Target sequence: MNSDETQCWIHFLYLTDQELMELCIFDRFRANGPGGQKKNKTDSAVRIRHISSGLVGLSTESRSQHVNRIYALRRLRLKIALTLRNTDQDDRGDLEEFVQQTKKRPFKLNIRDPRYPIIVASLFDELSVNDWKISITAKKIGITSSALNKFLRSNPEVWRTLSSLL

Starting binder sequence: SSSAAEINELLRELKKQLKELEKEIEKLEAAAASASGGGDEEAAEERELLAFYKFFARRIKKAIEQGNLKEMQKAIRFFRLFRRSRSQ

Predicted starting complex, target first:
């Protein structure tokens, strides 16, 4: 298909870890340490490739393959959220609900929260339609520019990606 | 009045869709269990379809349990958009 009229990449972020993993290619490998040393390596490093998008989540940070799989999948979900824009604007419900909850609490979300990649995806979709302007986007979704800026800066990967698009 | 009638119509549609989805999920799971070496590309598409059907079934169940008009409308809309995107 040379053109997609509707893309709903955000739907992959609603899948369970088990369901999403079934749509990925999983690899274990030995990671090089600083300076190319191999003596401390086991096949505990994890790479997860999302077949439909080609995006990759990678983790070498733990000796535990299980822990690396959790980190790699979290990173993959975040890459999907940051990289792939959703053309269907109808599903902003999770973002709207999150904004309403923050009327009584700070506009914050832990990166381990399952909603985090979903909220990030929705925010980037809103930024995209507002020419990546933080102040316009914040006003549109009903929070302060300071709150949105703080949220976006709290995760270095998110902020780096946004900065490359400004 | 008209809101109650709209809710009842949406509930009927959602329950029908859920029943159909559950049948399709069962068929896809049975096919996956018996076919270990099917065509790679077709098997990948079937796995993707199964994952999304499970997701839609969960979302529809939640909307029915909540009885929330907004959630019911969102569930129906998501499913229709998914079906449309795959019918091309």
């Amino acid at each position: 298909m040379n053109s997609d009229e509707t893309q709903c990449w955000i739907h992959f972020l609603y899948l369970t870890d088990q369901e999403l993993m079934e749509l990925c290619i999983f690899d274990r490998f030995r990671a090089n340490g600083p300076g190319g040393q191999k003596k401390n390596k086991t096949d505990s490093a994890v790479r997860i490739r999302h077949i439909s998008s080609g995006l990759v989540g990678l983790s070498t940070e733990s000796r535990s393959q299980h822990v690396n799989r959790i980190y790699a999948l979290r990173r993959l979900r975040l890459k999907i959220a940051l990289t792939l824009r959703n053309t269907d604007q109808d599903d902003r419900g999770d973002l709207e609900e999150f904004v309403q909850q923050t009327k009584k609490r700070p506009f914050k979300l832990n990166i381990r929260d399952p909603r985090y990649p979903i909220i990030v995806a929705s925010l980037f979709d809103e930024l995209s339609v507002n020419d990546w302007k933080i102040s316009i986007t914040a006003k549109k979704i009903g929070i302060t520019s300071s709150a949105l800026n703080k949220f976006l800066r709290s995760n270095p990967e998110v902020w780096r990606t946004l900065s490359s698009l400004l | 009045s008209s809101s109650a009638a709209e809710i009842n119509e949406l509930l009927r549609e959602l329950k029908k869709q859920l029943k159909e989805l559950e049948k399709e999920i069962e068929k896809l799971e049975a096919a996956a269990a018996s076919a270990s070496g099917g065509g790679d590309e077709e098997a990948a598409e079937e796995r993707e379809l199964l994952a999304f059907y499970k997701f839609f079934a969960r979302r529809i169940k939640k909307a029915i349990e909540q009885g929330n008009l907004k959630e019911m409308q969102k569930a129906i809309r998501f499913f229709r958009l998914f079906r449309r995107s795959r019918s091309q």

The target is a Chloroflexota bacterium protein containing a prokaryotic-type class I peptide chain release factor domain, and the binder is an 88-residue minibinder. Every structure and binding effect here is predicted by computer, not measured.

The site combines a largely hydrophobic patch (target His11, Phe12, Tyr14 and Leu15) with nearby acidic residues. Initially, binder Ala51, Phe52 and Phe55 on helix 2 cover the patch, while binder Phe78 on helix 3 lies against target His11 and Asp91. Binder Glu48 hydrogen-bonds to target Ser52, and binder Arg58 forms a salt bridge with target Glu19.

Each candidate is made from the incumbent, the best design so far. Residues belong to the binder unless marked as the target's.

## Candidate 1

Q: What are F52Y, R77Y and F78D predicted to do to binding?

A: They impair it, so the starting design stays. In that design, Phe52 rests on target His11 and Phe12, Phe78 also meets target His11, and Arg77 grazes target Asp90. The candidate cannot be placed reliably, so its contacts are unknown. Trading the Phe78 ring for a negative charge beside target Asp91 is a plausible cost, though no substitution is tested alone.

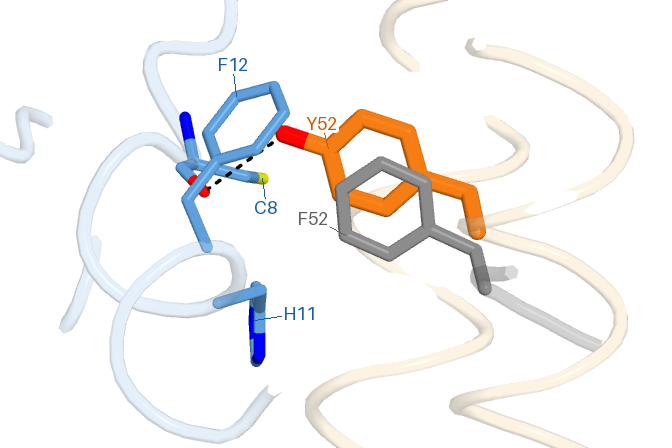
F52Y beside target Cys8, His11 and Phe12, with the old side chain gray, the new one orange and target residues blue. Here and below, any dashes link polar atoms that lie close in one sampled model; the text goes by what most predictions agree on, which may be fewer bonds.

## Candidate 2

Q: Following E41P and L81Q, how does the binder compare with the incumbent?

A: It is predicted to bind far better and becomes the incumbent. Leu81 on helix 3 only brushes target Asp88 and Asp90, whereas Gln81 fits against target Cys8 and Gln89 and hydrogen-bonds to the backbone of target Asp88. An amide seems better suited than a hydrocarbon to this polar loop. Position 41 on helix 2 makes no lasting contact either way, although proline could act through the binder's shape.

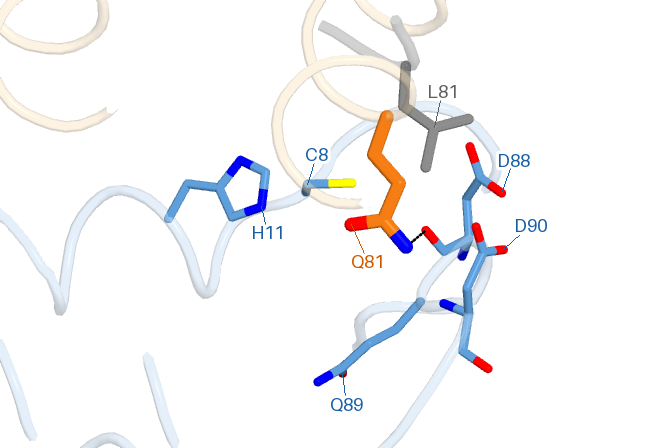
L81Q with target Cys8, Asp88, Gln89 and Asp90.

## Candidate 3

Q: If F78R, F82L and S85D were the only differences from the incumbent, would binding remain the same?

A: No, predicted binding falls sharply, and the candidate is dropped. Along the incumbent's helix 3, Phe78 sits against target His11 and Tyr14, Phe82 skims target His11, and Ser85 skims target Thr6 and Gln7. No dependable arrangement emerges for the candidate. Removing two rings near target His11 may cost aromatic packing.

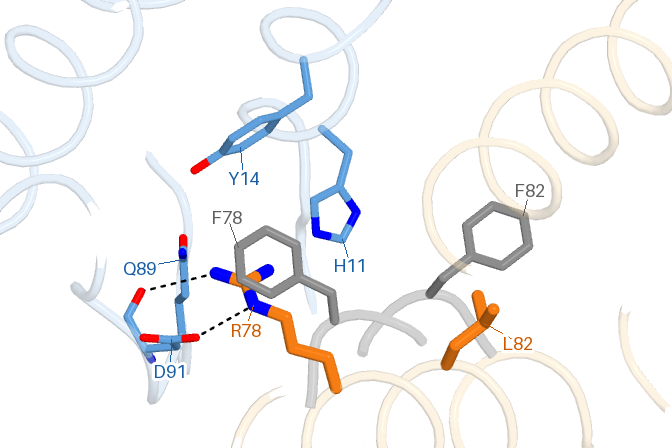
F78R and F82L near target His11, Tyr14 and Asp91.

## Candidate 4

Q: Would F52L, K70Y and R77D hurt the binder's grip on the target?

A: Yes, the modelled grip is much weaker, and the incumbent stands. Its Phe52 contacts target His11, Phe12 and Leu15, Arg77 pairs with target Asp91, and Lys70 just reaches target Glu97. The new contacts are uncertain, but Asp77 could turn attraction into repulsion, and leucine may fill the patch less well than a ring.

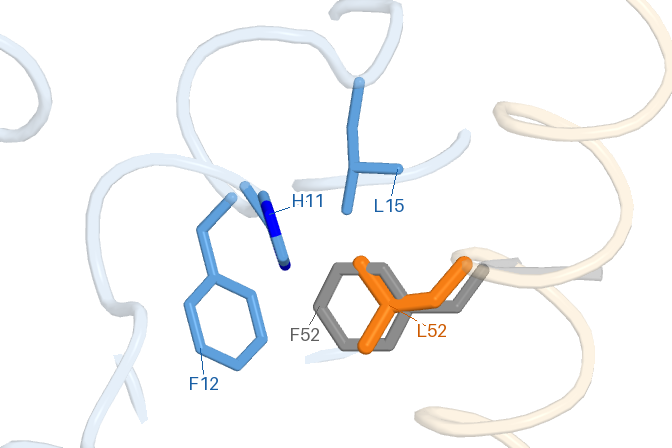
F52L with target His11, Phe12 and Leu15.

## Candidate 5

Q: Is the binder worse than the incumbent after E71Q, R84L and Q88W?

A: Yes, it is predicted to bind worse and is set aside. Gln71 removes a negative charge near target Glu97, but Leu84 gives up the salt bridges from Arg84 to target Asp88 and Asp90. At the binder's tip, Gln88 leans on target Thr6, while Trp88 only grazes target Asn2. The lost contacts probably outweigh any relief from repulsion.

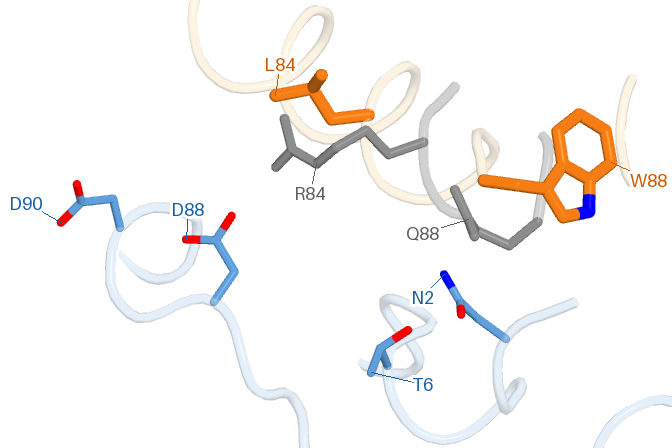
Q88W and R84L with target Asn2, Thr6, Asp88 and Asp90.

## Candidate 6

Q: Is the candidate with R47K and E71K a stronger or weaker binder than the incumbent?

A: Neither: it is computed to be about on par and is not adopted. Lys47 on helix 2, like the arginine before it, hardly meets target Glu22 and Leu23. Lys71 replaces a like-charge encounter with a salt bridge to target Glu97. Meanwhile, Lys74 loses its bridge to target Asp94 and settles against target Gly93, so gain and loss may cancel.

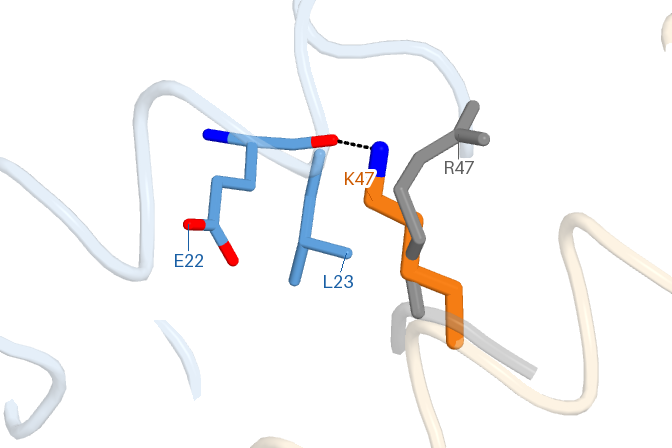
R47K beside target Glu22 and Leu23.

## Candidate 7

Q: What do R58H, K74Y and Q81H do to binding?

A: They greatly impair predicted binding, and none is kept. In the incumbent, Arg58 bridges to target Glu19, Lys74 bridges to target Asp94 and Glu97, and Gln81 bonds to the backbone of target Asp88. The candidate has no convincing bound structure. Replacing all these polar partners with mostly neutral rings may remove too much at once.

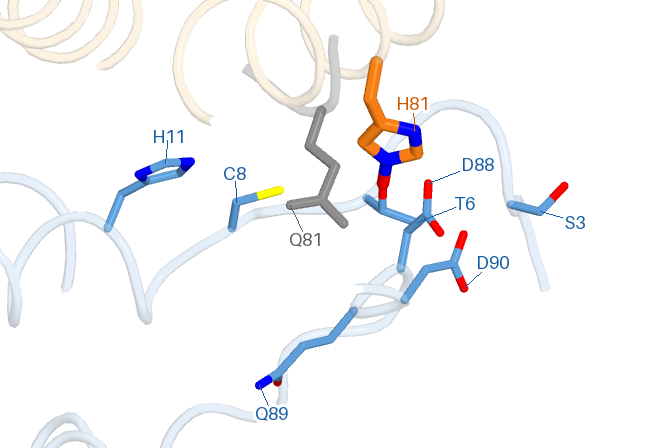
Q81H among target Cys8, Asp88, Gln89 and Asp90.

## Candidate 8

Q: Following F52M, F78A and Q81M, how does binding compare with the incumbent's?

A: It is predicted to be worse, so the incumbent remains. Met52 keeps the partners of Phe52, but Ala78 leaves target His11 and Tyr14 and touches target Asp91 instead. Met81 lies along the target loop without glutamine's hydrogen bond. Elsewhere, Arg59 gains a salt bridge to target Asp91 as Arg84 loses one to target Asp90. The missing ring at 78 and hydrogen bond at 81 are likely costs.

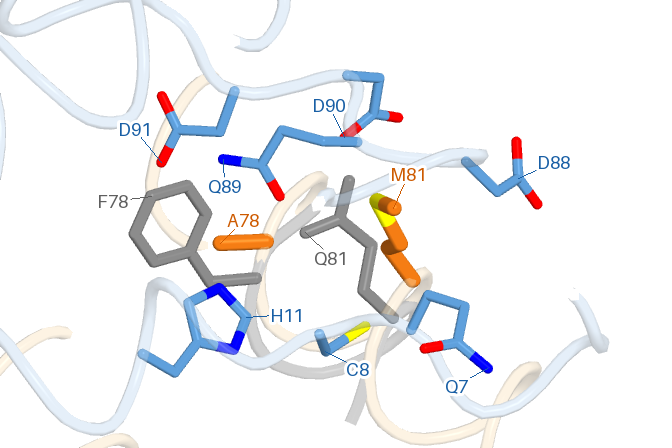
Q81M and F78A with target Cys8, His11, Asp88 and Asp91.

## Candidate 9

Q: If only E71R, R84I and Q88M separated the binder from the incumbent, would binding remain the same?

A: No, it is expected to decrease, and the candidate is dropped. Arg71 removes the like charge near target Glu97 but finds no steady partner, and Met88 has less contact with target Thr6 than glutamine does. Ile84, like leucine earlier, forfeits the bridges to target Asp88 and Asp90, suggesting that this acidic loop prefers a positive neighbour.

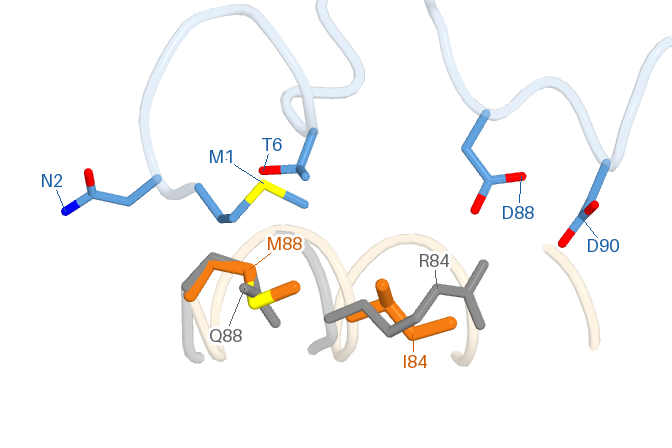
Q88M and R84I near target Thr6, Asp88 and Asp90.

## Candidate 10

Q: Would K54R, K74H and R86Y hurt the binder's grip?

A: No, they improve the predicted grip, and all three carry forward. Lys74 bridges to target Asp94 and Glu97, whereas His74 hydrogen-bonds to target Asp91 and nestles against it and target Gly93. Arg59 takes over the pairing with target Asp94. Position 54 still only grazes target Glu19, and position 86 makes no steady contact. The rearrangement around His74 is the likeliest explanation, though it is not isolated.

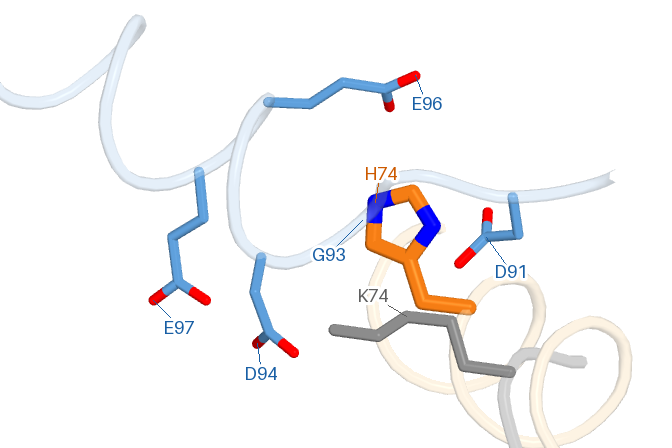
K74H with target Asp91, Gly93, Asp94 and Glu97.

## Candidate 11

Q: Is the binder worse than the incumbent after F52Y, R59N and F82I?

A: Yes, its computed binding is far worse, and it is discarded. The substitutions alter Phe52 on the hydrophobic patch, Arg59 opposite target Asp94, and Phe82, now against target His11. With no reliable placement, the reasons are inferred: tyrosine's hydroxyl may fit poorly, asparagine cannot form the salt bridge, and isoleucine lacks a flat ring.

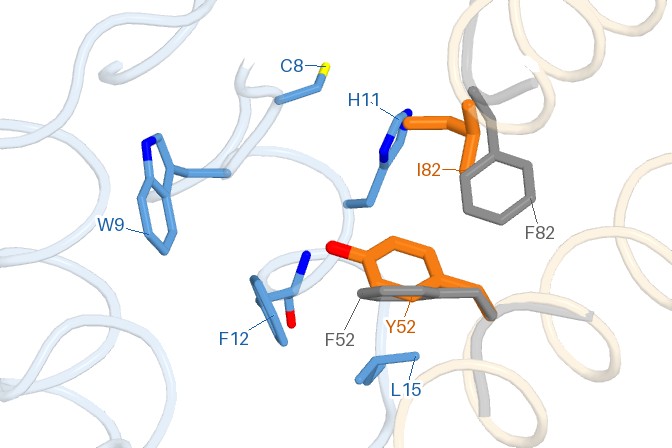
F52Y and F82I, laid onto the incumbent's pose, near target Cys8, His11, Phe12 and Leu15.

## Candidate 12

Q: Do E45R, F55S and S85D make a stronger or weaker binder than the incumbent?

A: A stronger one, by prediction, and it becomes the incumbent. Ser85 only skims the target, while Asp85 rests on target Gln7, and neighbouring Tyr86 now meets target Cys8. However, Ser55 gives up most of the Phe55 contact with target Tyr14, and Arg84 loses its bridge to target Asp88. Position 45 has no steady contact before or after. Closer packing at the end of helix 3 may help, but the contacts do not fully explain the gain.

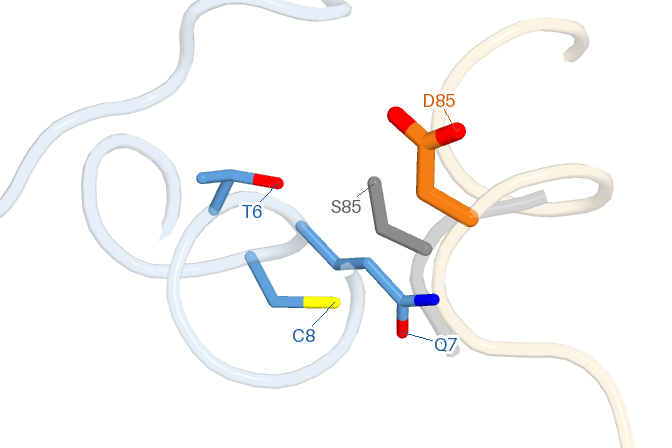
S85D beside target Thr6, Gln7 and Cys8.

## Candidate 13

Q: What effect do H74Q, F78N and F82N have on binding?

A: They impair modelled binding, so the incumbent holds. Gln74 exchanges the hydrogen bond to target Asp91 for one to the backbone of target Gly93. Asn82 bonds to target His11 but leaves target Cys8, and Asn78 loses the packing against target His11 and Tyr14. The new polar contacts apparently cannot replace the rings.

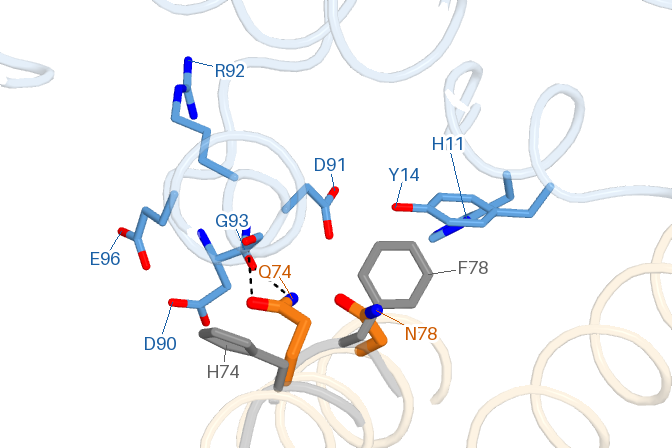
H74Q and F78N with target His11, Tyr14, Asp91 and Gly93.

## Candidate 14

Q: Following S36G, F78R and F82L, how does the binder compare with the incumbent?

A: It is predicted to bind worse and is not kept. Arg78 forms a salt bridge with target Asp91 instead of covering target His11 and Tyr14. Leu82 retains target His11, but both it and Tyr86 lose target Cys8. Loop position 36 has no steady contact either way. Although Arg77 also gains a bridge to target Asp91, charge pairing seems a poor trade for aromatic packing here.

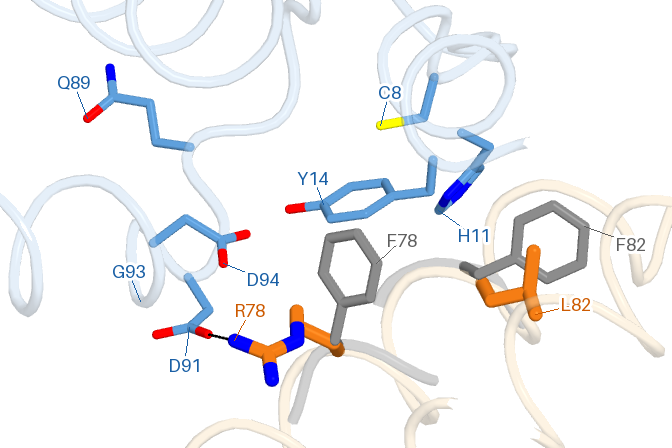
F78R and F82L with target Cys8, His11, Tyr14 and Asp91.

## Candidate 15

Q: If A51D and K70Y were the only differences from the incumbent, would binding remain the same?

A: No, predicted binding drops steeply, and the incumbent stays. Ala51 sits against target Leu15, while Lys70 scarcely reaches target Glu97. The candidate has no trustworthy bound structure. Pressing a carboxylate against a leucine is the more obvious liability, but Tyr70, also present in candidate 4, may contribute.

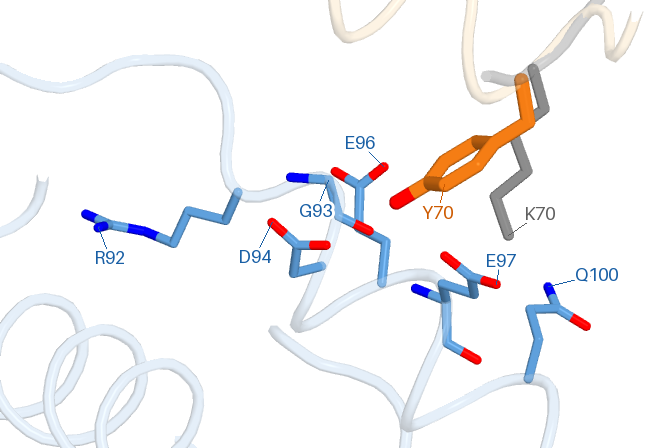
K70Y, laid onto the incumbent's pose, near target Glu96, Glu97 and Gln100.

## What this target wants

Candidate 12 is the best design overall and is predicted to bind far better than the start. It carries E41P, E45R, K54R, F55S, K74H, L81Q, S85D and R86Y, and its interface is modelled with confidence.

Final binder sequence: SSSAAEINELLRELKKQLKELEKEIEKLEAAAASASGGGDPEAARERELLAFYRSFARRIKKAIEQGNLKEMQHAIRFFRQFRRDYSQ

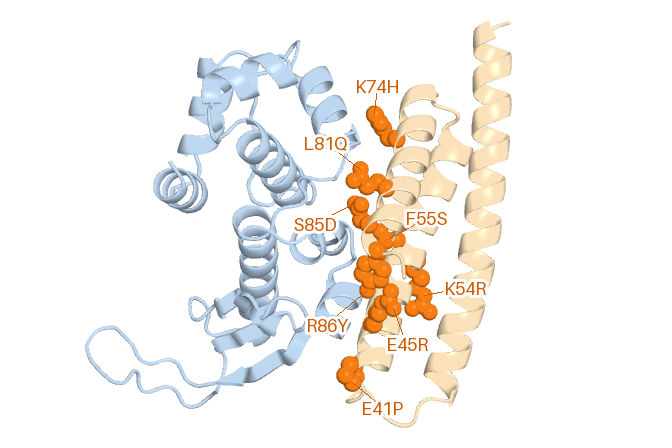
The final complex, with the target pale blue, the binder pale orange and side chains that differ from the start as orange spheres.

Because substitutions come in groups, preferences at single positions are inferences. The predictions favor a nonpolar core: small Ala51 against target Leu15, and the rings of Phe52, Phe56, Phe78 and Phe82 around target His11, with Tyr86 on target Cys8. The ring at position 55 appears dispensable.

Around that core, they favor hydrogen-bonding side chains: Gln81 for the backbone of target Asp88 and Asp90, His74 for target Asp91, and Glu48 for target Ser52. Positive Arg58, Arg59 and Arg84 meet target Glu19, Asp94 and Asp90, respectively.

The predictions argue against replacing Phe52, Phe78 or Phe82, placing an acid at 51, or making 84 hydrophobic. An added salt bridge does not ensure better predicted binding, especially when it displaces an aromatic contact.